Researcher: The target is a HEPN domain-containing protein from Oxalobacteraceae: MQSHYETYKGWSVSVQVSAHLSCIDIDRELPDYMPRVYVTEHFPGGFRDREVIDGHSYPTTEACIAHGLQTAREYIDRQTGEKKPTKH

The starting binder is a nanobody, numbered sequentially along its chain: QVQLQESGGGLVQAGGSLRLSCAASGYTVSNKAMGWYRQAPGKEREFVAAILRFGFTHYADSVKGRFTISRDNAKNTVYLQMNSLKPEDTAVYYCAADEGVNSDKTYWGQGTQVTVSS

This is the structural model for those sequences.
Amino acid sequence: MQSHYETYKGWSVSVQVSAHLSCIDIDRELPDYMPRVYVTEHFPGGFRDREVIDGHSYPTTEACIAHGLQTAREYIDRQTGEKKPTKH
Amino acid sequence: QVQLQESGGGLVQAGGSLRLSCAASGYTVSNKAMGWYRQAPGKEREFVAAILRFGFTHYADSVKGRFTISRDNAKNTVYLQMNSLKPEDTAVYYCAADEGVNSDKTYWGQGTQVTVSS
């Protein structure tokens, strides 16, 4: 299982690689990798866990993780640039 | 209904260790965001540690290297191992469980008192 964890601006970022098989050649199946991207905001009232959709496949696990991380960081930047603290 | 039952709190001298347990019922702990918060007298409740989907862990800076969160799926229980305890760790410790991804609901336990004497 290929996965990556980091913190970014106080959020937890989790990326797991999901392997898919595509049939580009009838005699061979080539893997496409899609990132499963989760971001978790930590605040006094609990957790806010969200799946962030990248929507693309990549030819290597390294590319998959790198793009998944970029997607997560861009999402977090949008949230923190316009974020209003909300508790329910 | 979901219930989170904390145990393992108590009085301990500075430098000592305690292990907290959070047993869940009506809620499956695997692949969920769960963790521990604490509230000291006169202070706001603060985050301590979380265990996330895929098993990644996250800690508040004040407890890094001293506390370890873990999960036992077979016992449906999350643990907080607290080492090198300091008087400032004195608080009521609460187990918290996220309802699920894309949900804003958090389930809470009733809390367990940890008191660290100098």

Where do they meet?

Modeller: Mostly on the target's strands. The binder's CDR2 covers target Y5, S14, Y38 and their neighbours, while CDR3 and the framework meet the target stretch around G46, F47 and the charged R48 to E51. All structures and binding outcomes here are computed, not measured.

Researcher: How would you classify R53S+D104R for affinity: enhancing, neutral or detrimental?

Modeller: Detrimental, as predicted. Binder R53 in CDR2 forms a salt bridge with target D49, and binder D104 in CDR3 pairs with target R48 and R50. The variant has no reliable pose, but serine drops one charge and arginine reverses the other, plausibly causing repulsion.

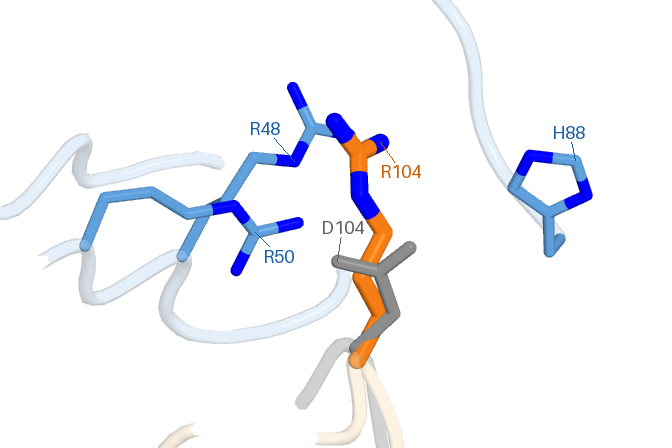
D104R overlaid on the earlier pose near target R48 and R50, with the old side chain gray, the new orange and target residues blue. These views use one predicted model apiece and draw its polar contacts as dashes; the description keeps to bonds found in a majority of the models.

Researcher: If T57I were built, would it beat the best design so far?

Modeller: Probably not; they are predicted to be even. Threonine and isoleucine at this CDR2 position both only graze target Y5, so the extra hydrophobic surface has little to bury against.

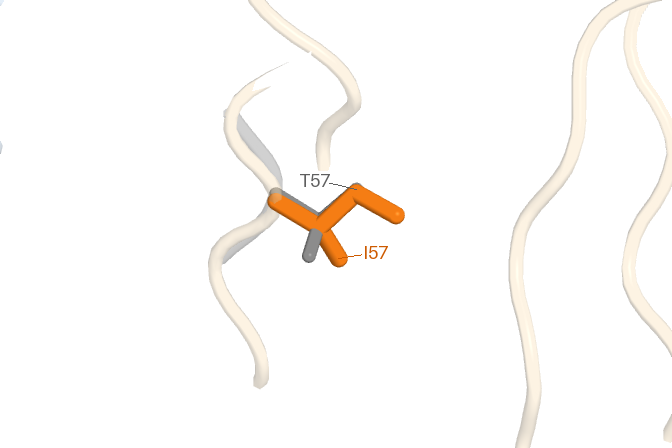
T57I, with no target residue close enough to draw.

Researcher: I need at least a match for the best design so far. Does R53L+F56M clear that bar?

Modeller: Yes, it roughly matches in predicted binding. Leucine gives up the salt bridge to target D49, and methionine replaces a CDR2 ring lying against target S3, H4, Y5 and S14. The pose is uncertain, so contacts cannot explain the tie. The starting design stays.

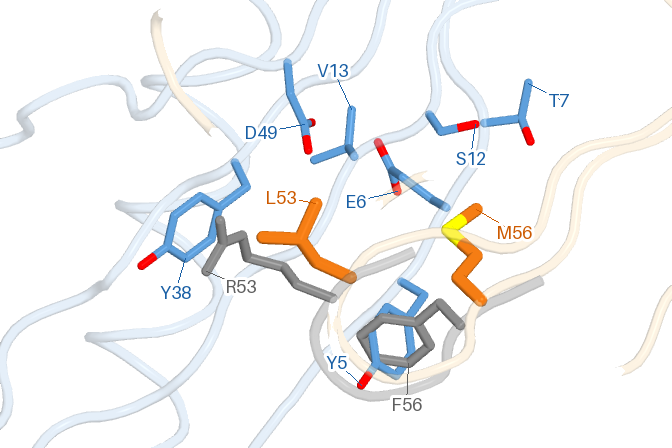
R53L+F56M, with target residues including Y5, Y38 and D49.

Researcher: What is your verdict on T57N+A96W: help, hindrance or neither?

Modeller: A predicted hindrance. Binder T57 hardly reaches the target, whereas A96 in CDR3 sits against target F47. Tryptophan may crowd that ring, though the pose is unresolved and neither substitution appears alone.

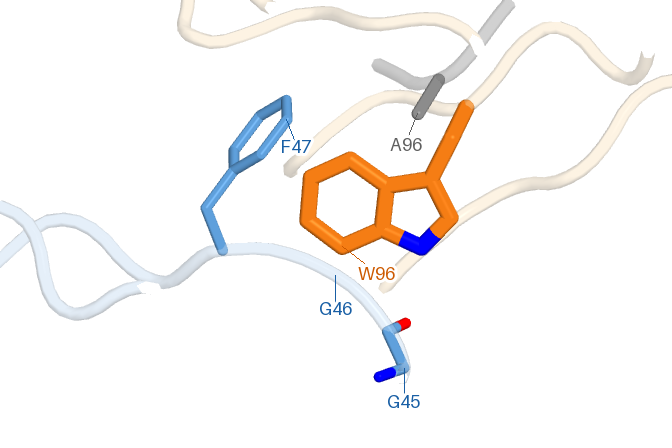
A96W beside target G45, G46 and F47.

Researcher: What binding outcome is expected from G35K+V101L?

Modeller: Probably diminished binding. Binder G35 in CDR1 just brushes target F47, and V101 in CDR3 nestles against target Y38, R50 and E51. Both side chains grow, and lysine adds charge near an aromatic ring. Either could fit poorly, but the new placement is uncertain.

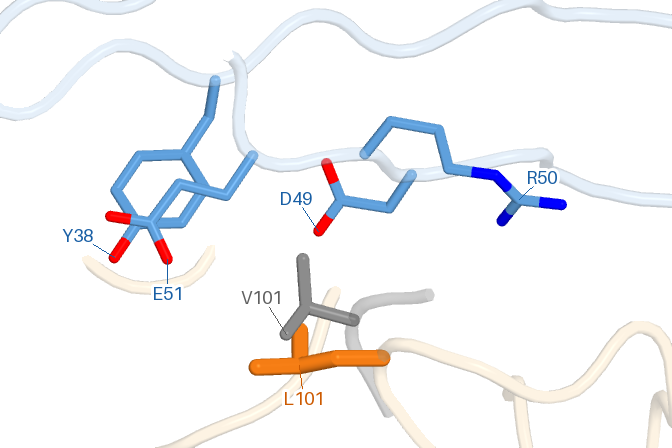
V101L overlaid on the earlier pose near target Y38, R50 and E51.

Researcher: Is D98Y enhancing, neutral or detrimental?

Modeller: Detrimental in the prediction. Binder D98 in CDR3 touches target F47 and lies near the like charge of target D49. Tyrosine removes that repulsion, yet yields no dependable pose. I infer that its ring is too large here.

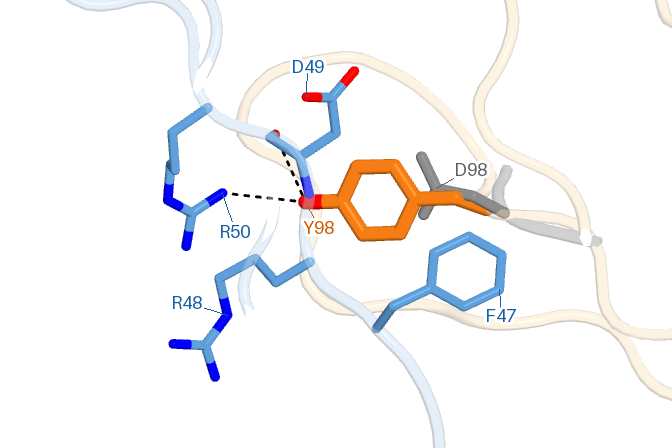
D98Y with target F47, R48, D49 and R50.

Researcher: Would F54K+F56I outdo the best design so far?

Modeller: Probably not; predicted binding is about level. In CDR2, F54 rests on target S14, Q16 and Y38, and F56 covers the neighbouring patch around target Y5. Neither ring may be essential, although the variant's doubtful pose makes that tentative.

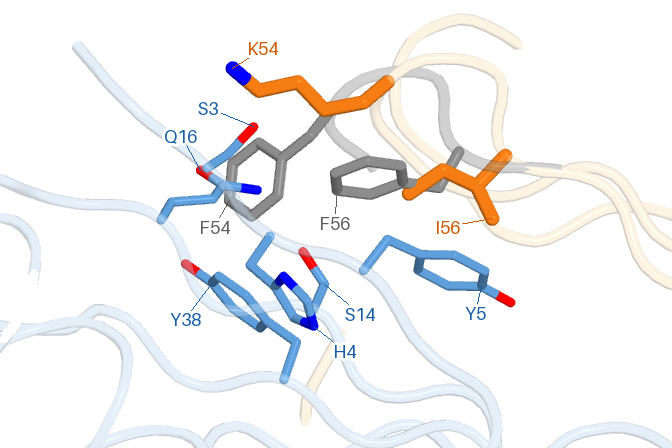
F54K+F56I, with target residues including Y5, S14, Q16 and Y38.

Researcher: Does L52T+F54N at least equal the best design so far?

Modeller: No, it is predicted to fall short. Binder L52 in CDR2 leans on target T40, beside the patch under binder F54. Smaller, polar replacements may cover this surface less well, though no trustworthy pose confirms it.

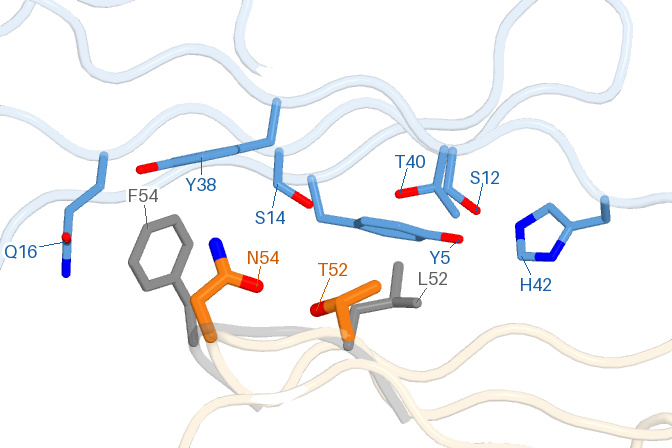
L52T+F54N overlaid on the earlier pose near target S14, Q16, Y38 and T40.

Researcher: Does T57V help, hinder or do neither?

Modeller: Neither, by the prediction. Valine resembles threonine in shape and likewise only skims target Y5. The hydroxyl seems to contribute little, and the starting design remains the best design so far.

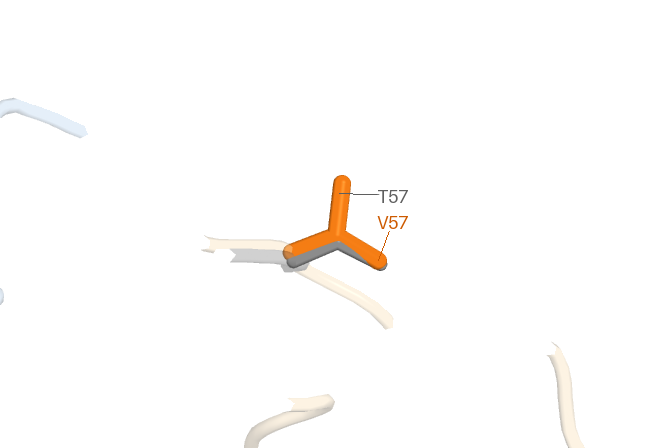
T57V, with no target residue near enough to show.

Researcher: What do you expect from F54L?

Modeller: Probably improved binding. Leucine keeps the ring's contacts with target S14, Q16 and Y38, while framework F47 on the binder loses touch with target H42. A compact, branched side chain may fit better, though the contacts alone don't explain the gain. F54L is carried forward.

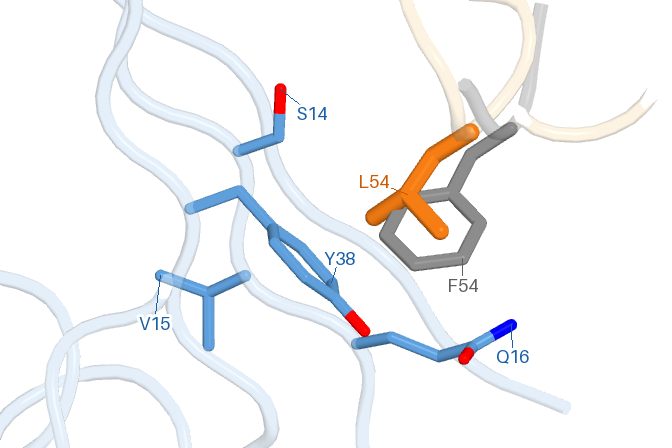
F54L against target S14, V15, Q16 and Y38.

Researcher: How do you classify D98F+N102W?

Modeller: Strongly detrimental to predicted affinity. Binder N102 in CDR3 hydrogen bonds to the backbone of target D49 and E51, and binder 98 again receives a ring beside target F47. No clear pose emerges. Crowding would agree with D98Y, but tryptophan may contribute too.

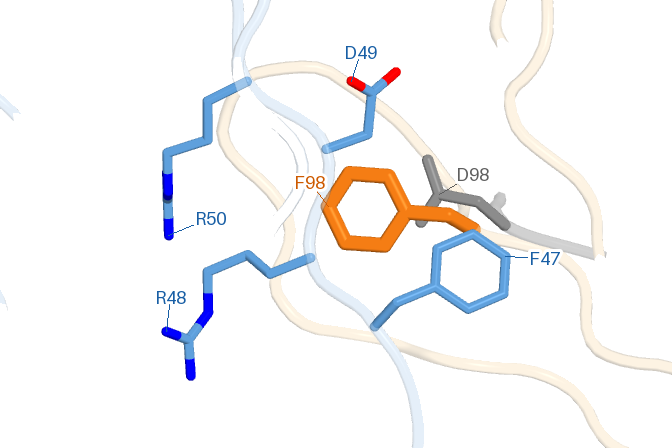
D98F near target F47, R48, D49 and R50.

Researcher: If built, would F56S+N102H beat the best design so far?

Modeller: Probably not; it is predicted to fall far short. Serine removes most of the binder side chain covering target S3, H4, Y5 and S14, while histidine puts a ring near the backbone of target D49 and E51. Either might be costly, and the pose is unsettled.

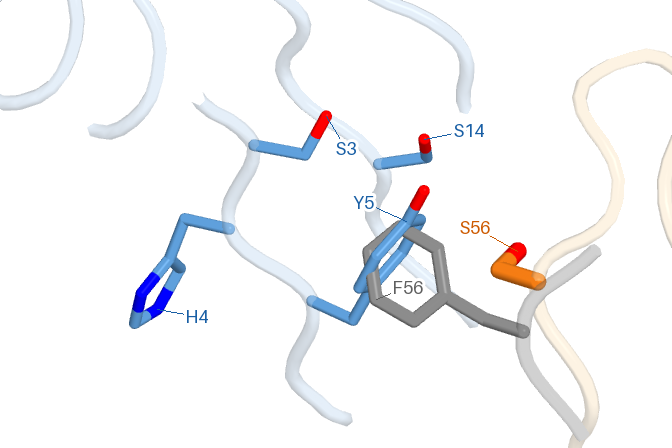
F56S with target S3, H4, Y5 and S14.

Researcher: Is D98S+T106L at least as good as the best design so far?

Modeller: Yes, and predicted binding is far stronger. Binder S98 still touches target F47, without a negative charge beside target D49. In CDR3, T106 meets only target G46, whereas leucine also reaches target F47. Binder Y37 loses its hydrogen bond to the backbone of target F43. Reduced repulsion and added hydrophobic contact could both help, so the pair shares the credit and joins F54L.

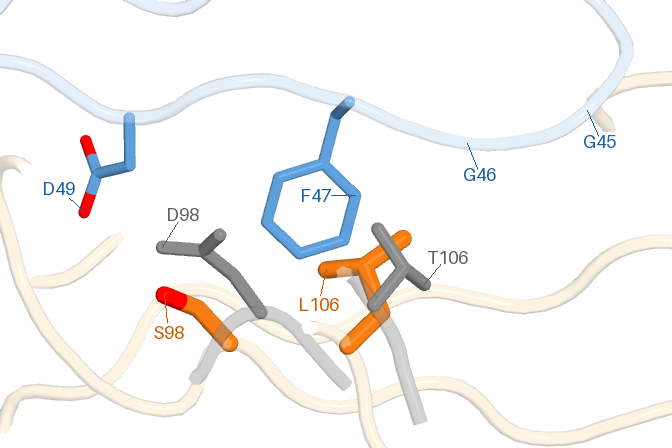
D98S+T106L around target G45, G46, F47 and D49.

Researcher: Your verdict on L52M+D104K?

Modeller: A large predicted hindrance. Binder L52 now contacts target Y5 and T40, and D104 still pairs with target R48 and R50. The pose is unreliable, but lysine facing those arginines suggests repulsion, as with D104R. Methionine's share is unknown.

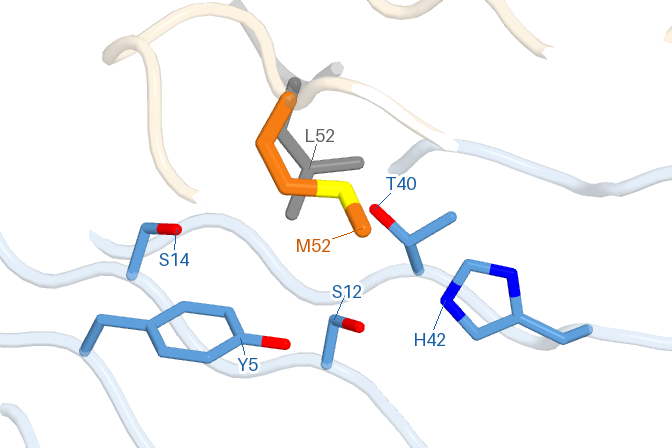
L52M among target Y5, S12, S14, T40 and H42.

Researcher: What is the expected outcome of H58E+N102K?

Modeller: Probably improved binding. In CDR2, H58 hydrogen bonds to target Y5 and rests against target H42. Glutamate hydrogen bonds to both and to target S12, as suits a carboxylate among polar side chains. Binder K102 loses the hydrogen bonds to target D49 and E51, and only grazes target R50.

Elsewhere, binder L54 gains contact with target V15 and binder D104 with target R48, while binder Y37 leaves target P44. The new polar network may outweigh the losses, but neither substitution is isolated. Both are carried forward.

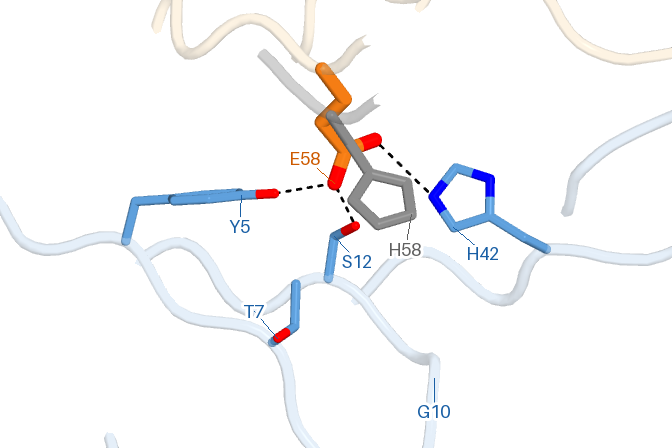
H58E, with target residues including Y5, S12 and H42.

Researcher: Is A33P+S98K enhancing, neutral or detrimental?

Modeller: Strongly detrimental, as modelled. Binder A33 in CDR1 touches target F47 and D49, and S98 also meets target F47. Proline may distort the backbone, and lysine may be too long despite the nearby acid. With no dependable pose, both remain inferences.

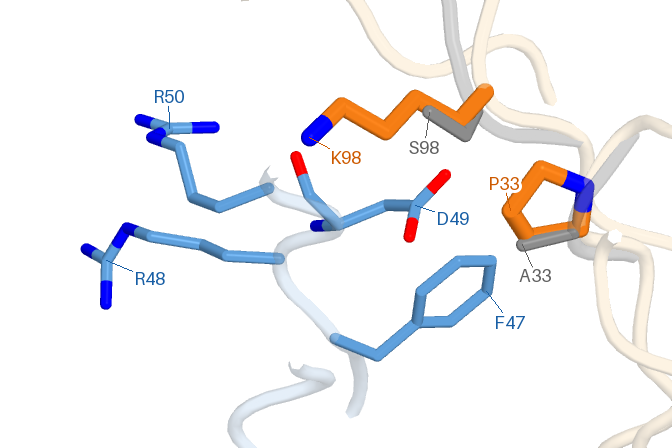
A33P+S98K overlaid on the earlier pose near target F47, R48, D49 and R50.

Researcher: Would F56Y+E58D beat the best design so far?

Modeller: Probably not; predicted binding is weaker. Binder Y56 keeps the ring's contacts and adds hydrogen bonds to target S3 and the backbone of target H4. Binder D58 retains glutamate's hydrogen bond partners but rests against target H42 instead of Y5, and binder F47 regains target H42. These contacts don't explain the decline; extra hydrogen bonds guarantee nothing.

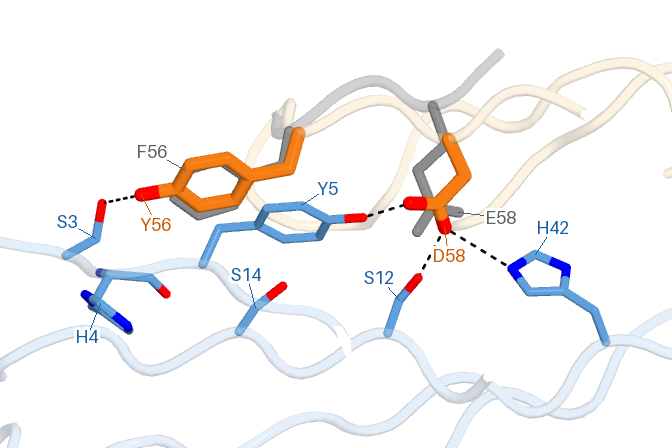
F56Y+E58D with target S3, H4, Y5, S12, S14 and H42.

Researcher: Does L54R+S98G at least match the best design so far?

Modeller: No, the prediction falls far short. Arginine brings length and charge to where binder L54 fits against target S14, V15, Q16 and Y38. Glycine removes binder 98's side chain beside target F47 and may loosen CDR3. The pose is uncertain, and since F54K features in an earlier tie, charge alone is a doubtful explanation.

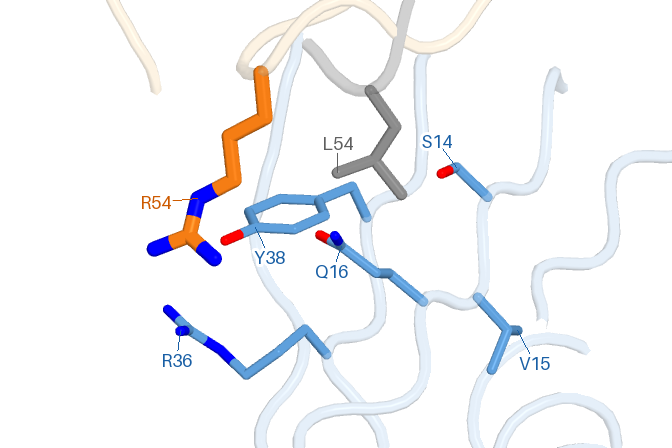
L54R near target S14, V15, Q16, R36 and Y38.

Researcher: Which design is best overall?

Modeller: F54L+H58E+D98S+N102K+T106L, with a confidently modelled interface and far stronger predicted binding than the start.

Its sequence is: QVQLQESGGGLVQAGGSLRLSCAASGYTVSNKAMGWYRQAPGKEREFVAAILRLGFTEYADSVKGRFTISRDNAKNTVYLQMNSLKPEDTAVYYCAASEGVKSDKLYWGQGTQVTVSS

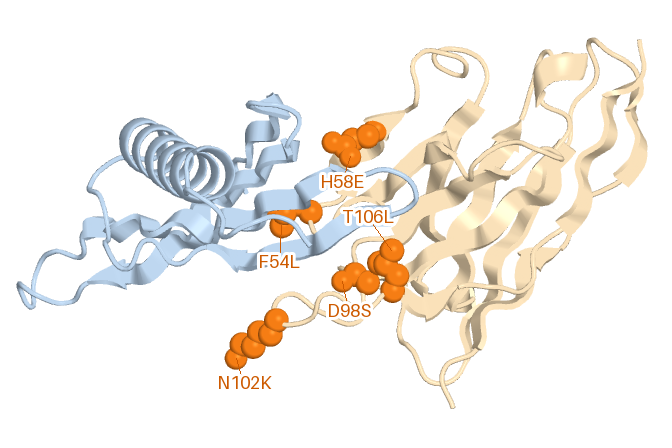
The final complex, with the target pale blue, the binder pale orange and the substituted side chains as orange spheres.

Researcher: What does this target want from a binder?

Modeller: The predictions favor surrounding target F47 with small residues at binder 33, 96 and 98, ideally serine at 98, plus leucine at 106 and framework Y37. They favor aspartate at binder 104 facing target R48 and R50, and glutamate at 58 among target Y5, S12 and H42. Hydrophobic L52, L54, F56 and V101 on the binder cover the surface around target Y5, S14, Y38 and T40. Binder R53 pairs with target D49 but may be replaceable, and 57 tolerates isoleucine or valine.

They argue against positive charge at binder 104, bulk at 96 or 98, and rings at 102. Most of these lessons come from paired substitutions, often with uncertain poses, so individual preferences remain tentative.